Side-chain substitutions in a minibinder against a GNAT family N-acetyltransferase

The target was a GNAT family N-acetyltransferase with the sequence: MSDEPTDEPTDEPTDGKPRVRHARPADLPRVAELAAEHAVYEKAPPLAPGLAARLDALLFGTPAPRLRCLVAELPDGEIVGYATCAPEISTWDGAEYLHMDCLFLRDGHRGLGLGPLLTDAVTAEARSLGLTEVQWQTPVWNEGAIRFYDRLGAGAAEKRRYTLRVPPQGS

The starting minibinder had the sequence: MRVRVENLTHAIIEYEGRRFRVRIDKEPGFEVFVYPLEDSRGRPYLYVIVLDARGRVKFIRVPLQ

The predicted pose of the binder on its target:
Amino acid sequence: MSDEPTDEPTDEPTDGKPRVRHARPADLPRVAELAAEHAVYEKAPPLAPGLAARLDALLFGTPAPRLRCLVAELPDGEIVGYATCAPEISTWDGAEYLHMDCLFLRDGHRGLGLGPLLTDAVTAEARSLGLTEVQWQTPVWNEGAIRFYDRLGAGAAEKRRYTLRVPPQGS
Amino acid sequence: MRVRVENLTHAIIEYEGRRFRVRIDKEPGFEVFVYPLEDSRGRPYLYVIVLDARGRVKFIRVPLQ
């Protein structure tokens, strides 16, 4: 058992600028609040209860999590945005890519350069996994997000997203 | 969960057999969304998001203790 001291980085921003970092367990109640705000913004169905605990299990309850979560943190420690991503498979490429499931910044914080910081962090996550592509979706009515993604130089294609409910057996 | 607007200043939230009267202070044409969440100590609360017709949002946390 090693008790060797580590060079723990300070978690406080040192230059008075916002930053993006990996979420910690203590961030997850705040991430759940942001996810609720995100769902309202995108007109999504209501969230089931217990989201912070379910995210904790996905991110920290396994030695090899698929889900990754990044948070946008202001110099005072306030978390005002988040992104989530996980590897997925492209059958046609025979390879993995990084799927960005969520990208959200609280209203009033979108003009501070935090969007590019979050997307840069997602691409860094892809790079750390040896992946060369990030894919995501946005509702076609979300003109602001579309403008932001177009400015990143991302290519877009239209598809219809389908959801089919699969009832549990025996219910 | 049920949410109804009582008047321009309050909404009534019914959750798990309990009733909460929450001050919202918004003009007509707004919507109220309610999410049961937990704080860092695992204590439950309702995260209430009030959206007005102009797209402005207000956030209210209601402890369930």
């Amino acid at each position: 058992m090693s008790d060797e001291p580590t060079d723990e980085p300070t978690d406080e921003p040192t230059d008075g600028k916002p930053r993006v970092r990996h979420a910690r367990p203590a961030d997850l109640p705040r991430v759940a609040e942001l996810a609720a705000e995100h769902a309202v913004y995108e007109k999504a169905p209501p969230l089931a209860p217990g989201l912070a605990a379910r995210l904790d299990a996905l991110l920290f309850g396994t030695p090899a999590p698929r889900l990754r979560c990044l948070v946008a943190e202001l110099p005072d420690g306030e978390i005002v945005g988040y992104a989530t991503c996980a590897p997925e498979i492209s059958t046609w490429d025979g390879a993995e890519y990084l799927h960005m499931d969520c990208l959200f910044l609280r209203d009033g914080h979108r003009g501070l350069g935090l969007g590019p910081l979050l997307t840069d962090a997602v691409t860094a996550e892809a790079r750390s996994l040896g992946l060369t592509e990030v894919q995501w979706q946005t509702p076609v009515w979300n003109e602001g997000a579309i403008r932001f993604y177009d400015r990143l130089g991302a290519g877009a294609a239209e598809k219809r997203r389908y959801t089919l409910r699969v009832p549990p057996q025996g219910s | 969960m049920r949410v109804r607007v009582e008047n321009l200043t309050h909404a009534i939230i019914e959750y798990e057999g309990r009733r909460f009267r929450v001050r919202i202070d918004k003009e007509p044409g707004f919507e109220v969304f309610v999410y049961p969440l937990e704080d860092s100590r695992g204590r439950p609360y309702l995260y209430v998001i009030v959206l007005d017709a102009r797209g402005r949002v207000k956030f209210i946390r209601v402890p369930l203790q």

All structures and effects on binding were computed, and none was tested experimentally.

Trial 1 changed the binder from E to D at position 38 and V to M at position 57. E38 had hydrogen-bonded to the backbone of target G50, whereas V57 had no steady contact. The variant was expected to bind more tightly and became the incumbent. D38 only grazed target P29 and G50, while M57 lay against E37, V40 and Y41. Either the shorter acid or the added packing could have helped.

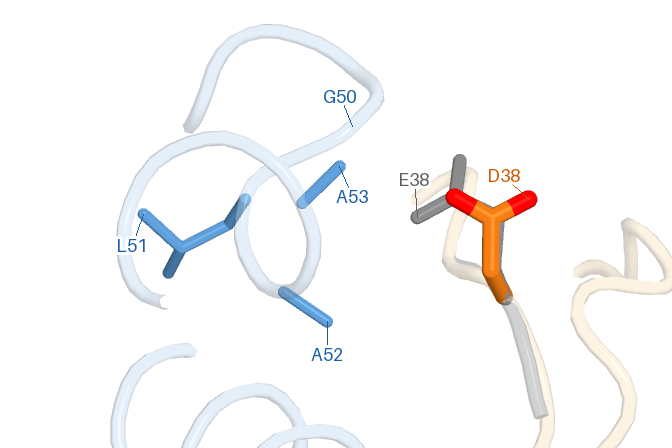
E to D at position 38, with the old side chain gray, the new one orange and target G50, L51, A52 and A53 blue. Dashes in these pictures mark polar contacts in a single prediction; only those that persist from model to model count as bonds in the text.

Trial 2 combined Y to R at position 47 with I to L at position 49. Y47 had touched target E33 and A36 and hydrogen-bonded to E37 and R106, while I49 had rested on A36, E37 and V40. The predicted interface was far worse than the incumbent's. No reliable pose emerged, so the two substitutions could not be told apart, though both plausibly disturbed the fit against the target helix.

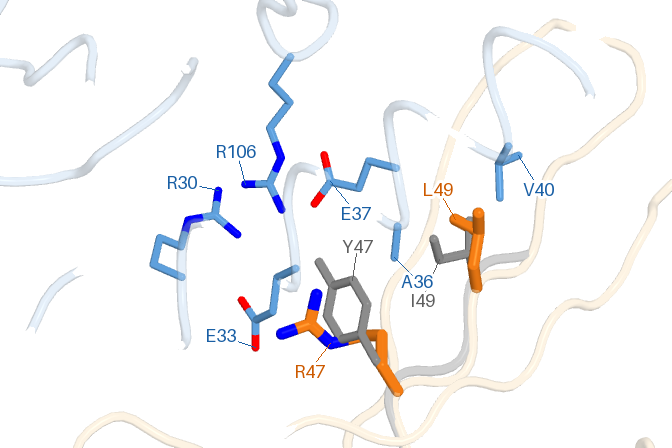
Y to R at position 47 and I to L at position 49, overlaid on the earlier pose near target E33, A36, E37, V40 and R106.

Trial 3 introduced L to F at position 37 and Y to E at position 45. L37 had contacted target A32 and E33, and Y45 had hydrogen-bonded to E33. The pair lowered predicted binding. F37 additionally reached target A36, but E45 put a negative charge beside E33, probably trading a hydrogen bond for repulsion.

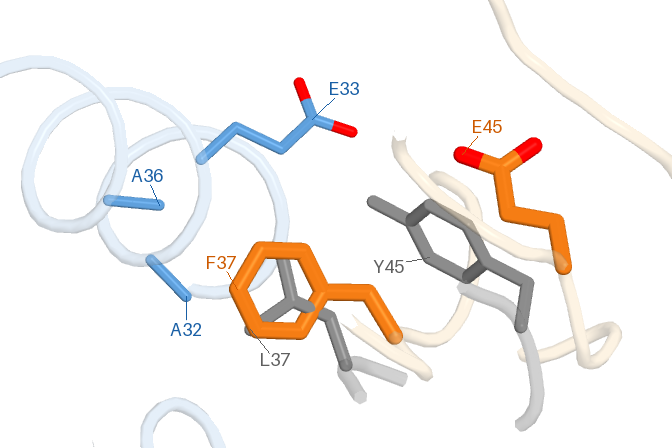
L to F at position 37 and Y to E at position 45, with target A32, E33 and A36.

Trial 4 tested D to E at position 38 and M to R at position 57. D38 had brushed target P29 and G50, and M57 had covered E37, V40 and Y41. The modelled variant engaged the target less well than the incumbent. E38 made only glancing contacts, and R57 formed a salt bridge with target D107 that may not have repaid the lost packing.

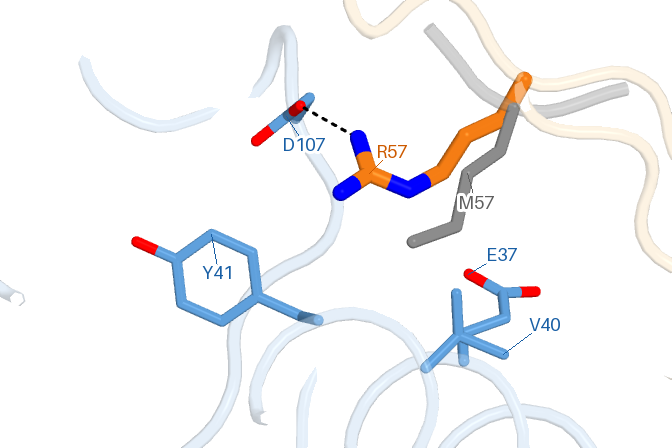
M to R at position 57, with target E37, V40, Y41 and D107.

Trial 5 paired F to L at position 59 with R to E at position 61. F59 had leaned on target E37 and R106, and R61, though near target R30, had formed a salt bridge with E33. With these substitutions, the binder was predicted to bind worse. L59 retained only the E37 contact, while E61 faced target E33 with a like charge, a plausible cause of the decline.

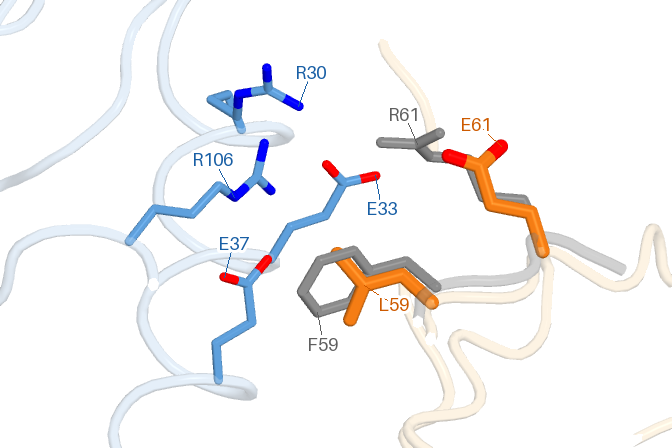
F to L at position 59 and R to E at position 61, with target R30, E33, E37 and R106.

Trial 6 made the single substitution Y to I at position 47, where tyrosine had contacted target E33, A36, E37 and R106. The variant was expected to bind far more weakly than the incumbent. I47 touched only E33, and contacts gained elsewhere did not compensate. Isoleucine apparently could not replace the ring's reach or the hydroxyl's hydrogen bonds.

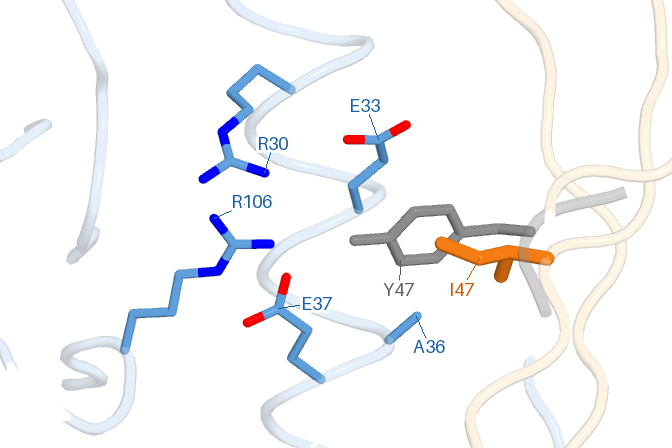
Y to I at position 47, with target E33, A36, E37 and R106.

Trial 7 combined Y to V at position 35 with Y to H at position 45. Y35 had nestled against target A36, V40 and L47, and Y45 had hydrogen-bonded to E33. The computed interface was much poorer than the incumbent's. The binder could not be placed with confidence. Both shorter side chains may have fallen short of their partners, but neither was tested alone.

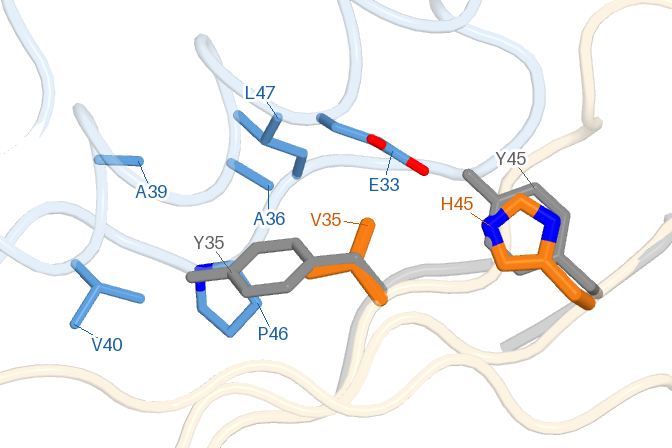
Y to V at position 35 and Y to H at position 45, with target E33, A36, V40 and L47.

Trial 8 introduced K to A at position 26, a binder loop site without steady target contact. The substitution raised predicted binding and was carried forward. A26 made no steady contact either, so the interface did not explain the gain.

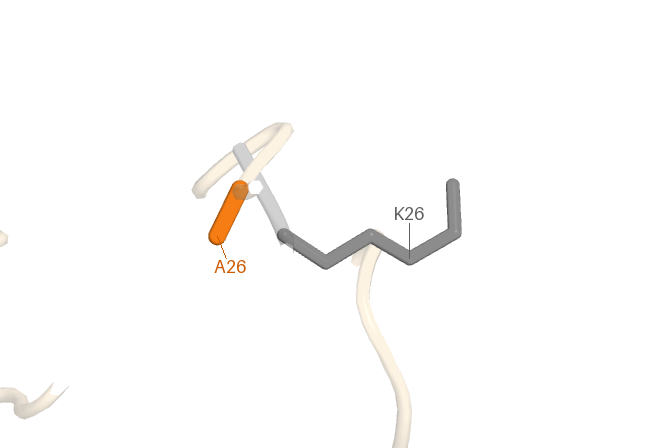
K to A at position 26, with no target residue near enough to draw.

Trial 9 tested F to P at position 59, where the ring had rested against target E37 and R106. With proline in place, the target was predicted to be better engaged, and the variant became the incumbent. P59 scarcely reached either residue. The aromatic contact thus seemed dispensable, but the contacts gave no reason why proline, usually ill suited to a strand, should help.

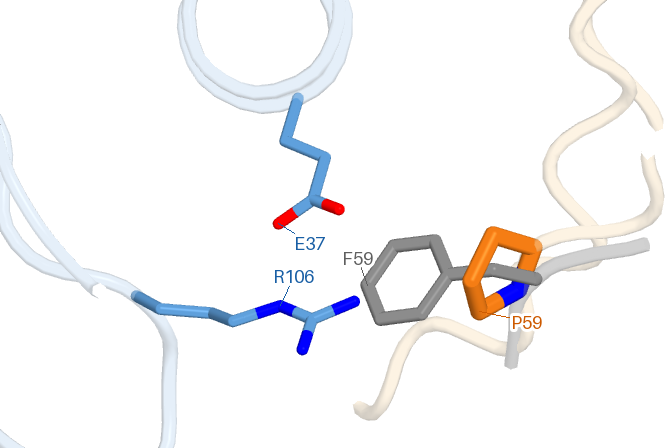
F to P at position 59, with target E37 and R106.

Trial 10 paired D to Y at position 38 with G to Y at position 55. In the incumbent, D38 now sat against target G50 and A52 and hydrogen-bonded to the backbone of A52 and A53, while G55 grazed D107. The variant was predicted to bind about equally well and was not retained. Y38 merely brushed target P29, but Y55 met Y41, so new packing may have offset the lost hydrogen bonds.

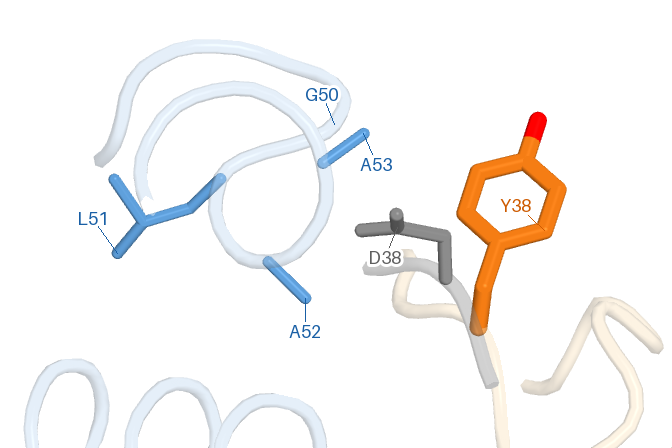
D to Y at position 38, with target G50, L51, A52 and A53.

Trial 11 repeated D to Y at position 38, this time with I to F at position 49. D38 had held the target backbone at A52 and A53, and I49 had contacted A36, E37 and V40. Much weaker binding was expected than for the incumbent. Y38 again lost the hydrogen bonds. F49 kept isoleucine's partners, but binder Y35 and Y47 lost contact with target A39 and A36, respectively, suggesting that the bulkier ring displaced its neighbours.

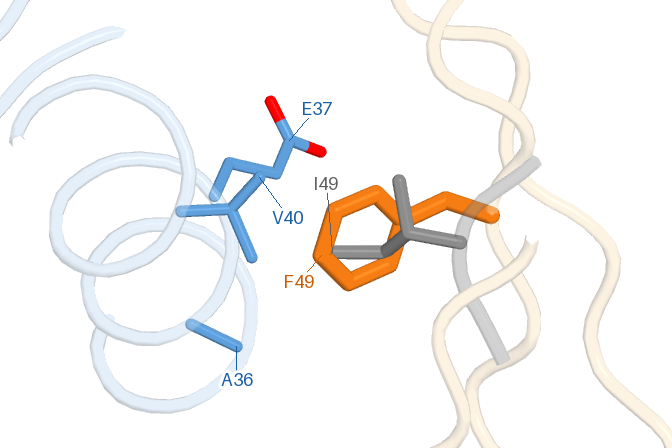
I to F at position 49, with target A36, E37 and V40.

Trial 12 made the substitution M to V at position 57, where methionine had spanned target E37, V40 and Y41. The predicted interface was about as good as that of the incumbent, which was kept. V57 touched only E37, so methionine's extra packing seemed to matter little here. This pointed indirectly to D38 as the source of the gain in trial 1.

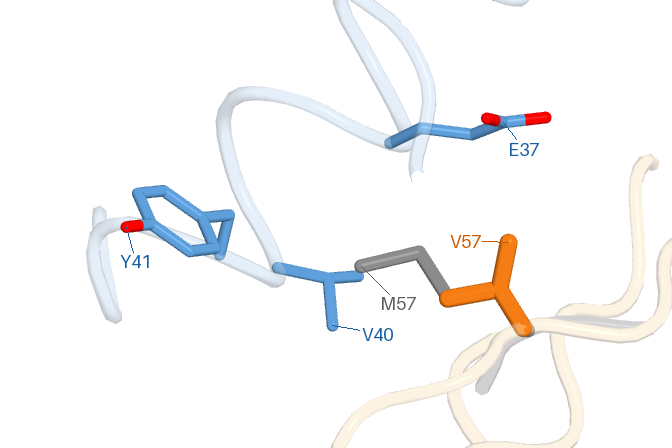
M to V at position 57, with target E37, V40 and Y41.

Trial 13 tested M to R at position 57 alone, again replacing the side chain on target E37, V40 and Y41. The substitution lowered predicted binding. R57 touched E37 and Y41 and formed a salt bridge with target D107, but lay close to target R110. Since valine had been tolerated, the penalty probably reflected arginine's charge or bulk more than lost packing.

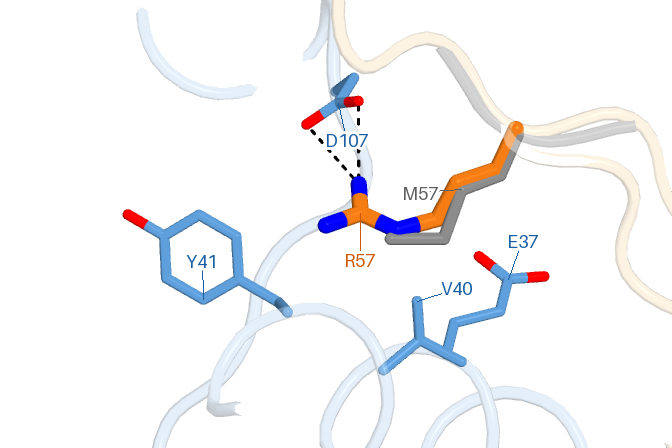
M to R at position 57, with target E37, V40, Y41 and D107.

Trial 14 introduced Y to H at position 47. The incumbent's tyrosine had lain across target E33, A36 and E37, hydrogen-bonding to E37. With histidine in place, modelled engagement of the target was far worse. No dependable pose was obtained, but the result suggested that a smaller, more polar ring could not supply tyrosine's combination of packing and reach.

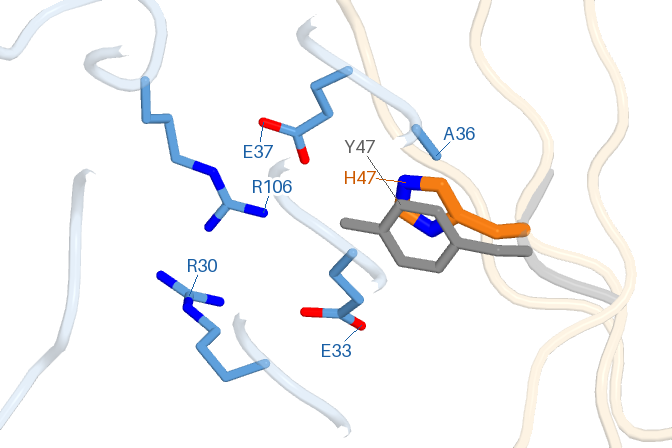
Y to H at position 47, with target E33, A36, E37 and R106.

Trial 15 combined L to Q at position 37 with Y to R at position 45. L37 had rested on target A32 and E33, and Y45 had hydrogen-bonded to E33. So altered, the binder was predicted to bind far worse, and its position was uncertain. Arginine could in principle have paired with E33, but any such benefit was perhaps outweighed by losing the leucine, the tyrosine ring or both.

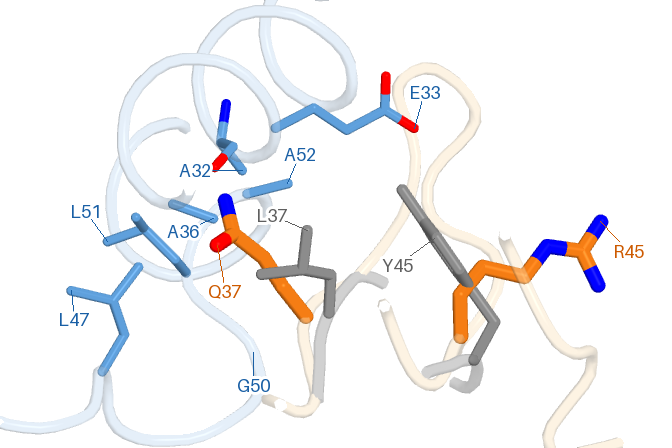
L to Q at position 37 and Y to R at position 45, overlaid on the earlier pose near target A32, E33 and A36.

Trial 16 paired Y to G at position 47 with L to M at position 51. Y47 had contacted target E33, A36 and E37, whereas binder L51 had only skimmed V40. The variant was expected to bind far more weakly than the incumbent and had no well-defined pose. Given the other results at position 47, removal of the tyrosine was the likelier cause.

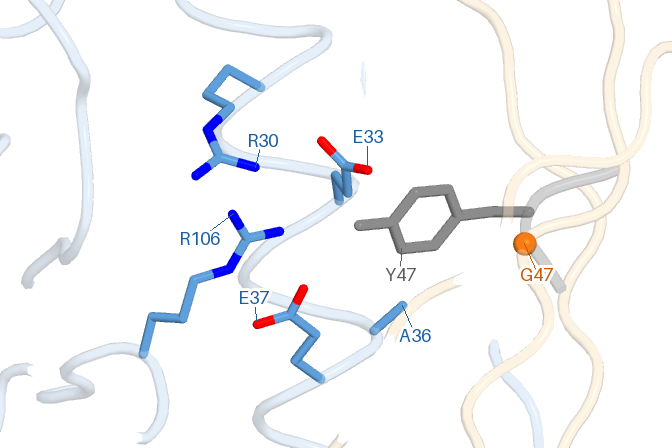
Y to G at position 47, with target E33, A36, E37 and R106.

The best design overall was the incumbent from trial 9, which carried K to A at position 26, E to D at position 38, V to M at position 57 and F to P at position 59. Its interface was modelled with confidence, and it was predicted to bind far better than the starting design.

Its sequence was: MRVRVENLTHAIIEYEGRRFRVRIDAEPGFEVFVYPLDDSRGRPYLYVIVLDARGRMKPIRVPLQ

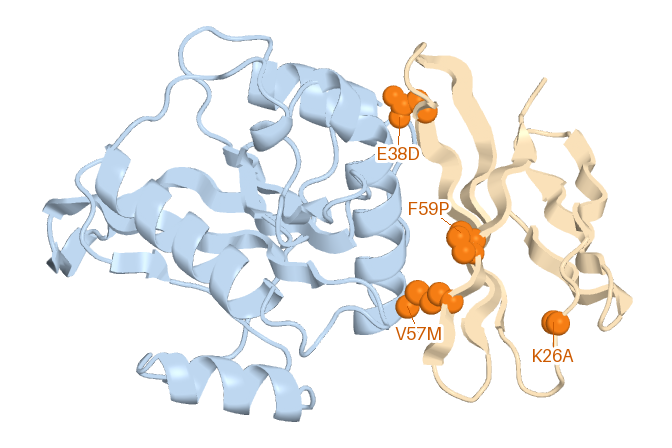
The final complex, with the target pale blue, the binder pale orange and the side chains that differ from the start as orange spheres.

Taken together, the predictions favored a binder whose strands laid aromatic and aliphatic side chains along the target helix from A32 to Y41. Tyrosine at binder position 47, which both packed and hydrogen-bonded, was the clearest requirement, as every variant lacking it fared far worse. Binder Y35, L37 and I49 supplied the surrounding packing, and Y45 and R61 gave target E33 a hydrogen bond and a counter-charge, although these five were varied only in paired substitutions. Binder F33 and P36 contacted target V40 and P49, respectively, but were never varied.

At the margins, a short acid at binder position 38 suited the target backbone at A52 and A53 without appearing indispensable, and position 57 accepted either methionine or valine. Alanine at position 26 and proline at position 59 were favored for reasons the contacts did not reveal. The predictions argued against arginine at position 57 and, less directly, against acids facing target E33, a bulky ring at position 49, a small side chain at position 35 and a polar one at position 37.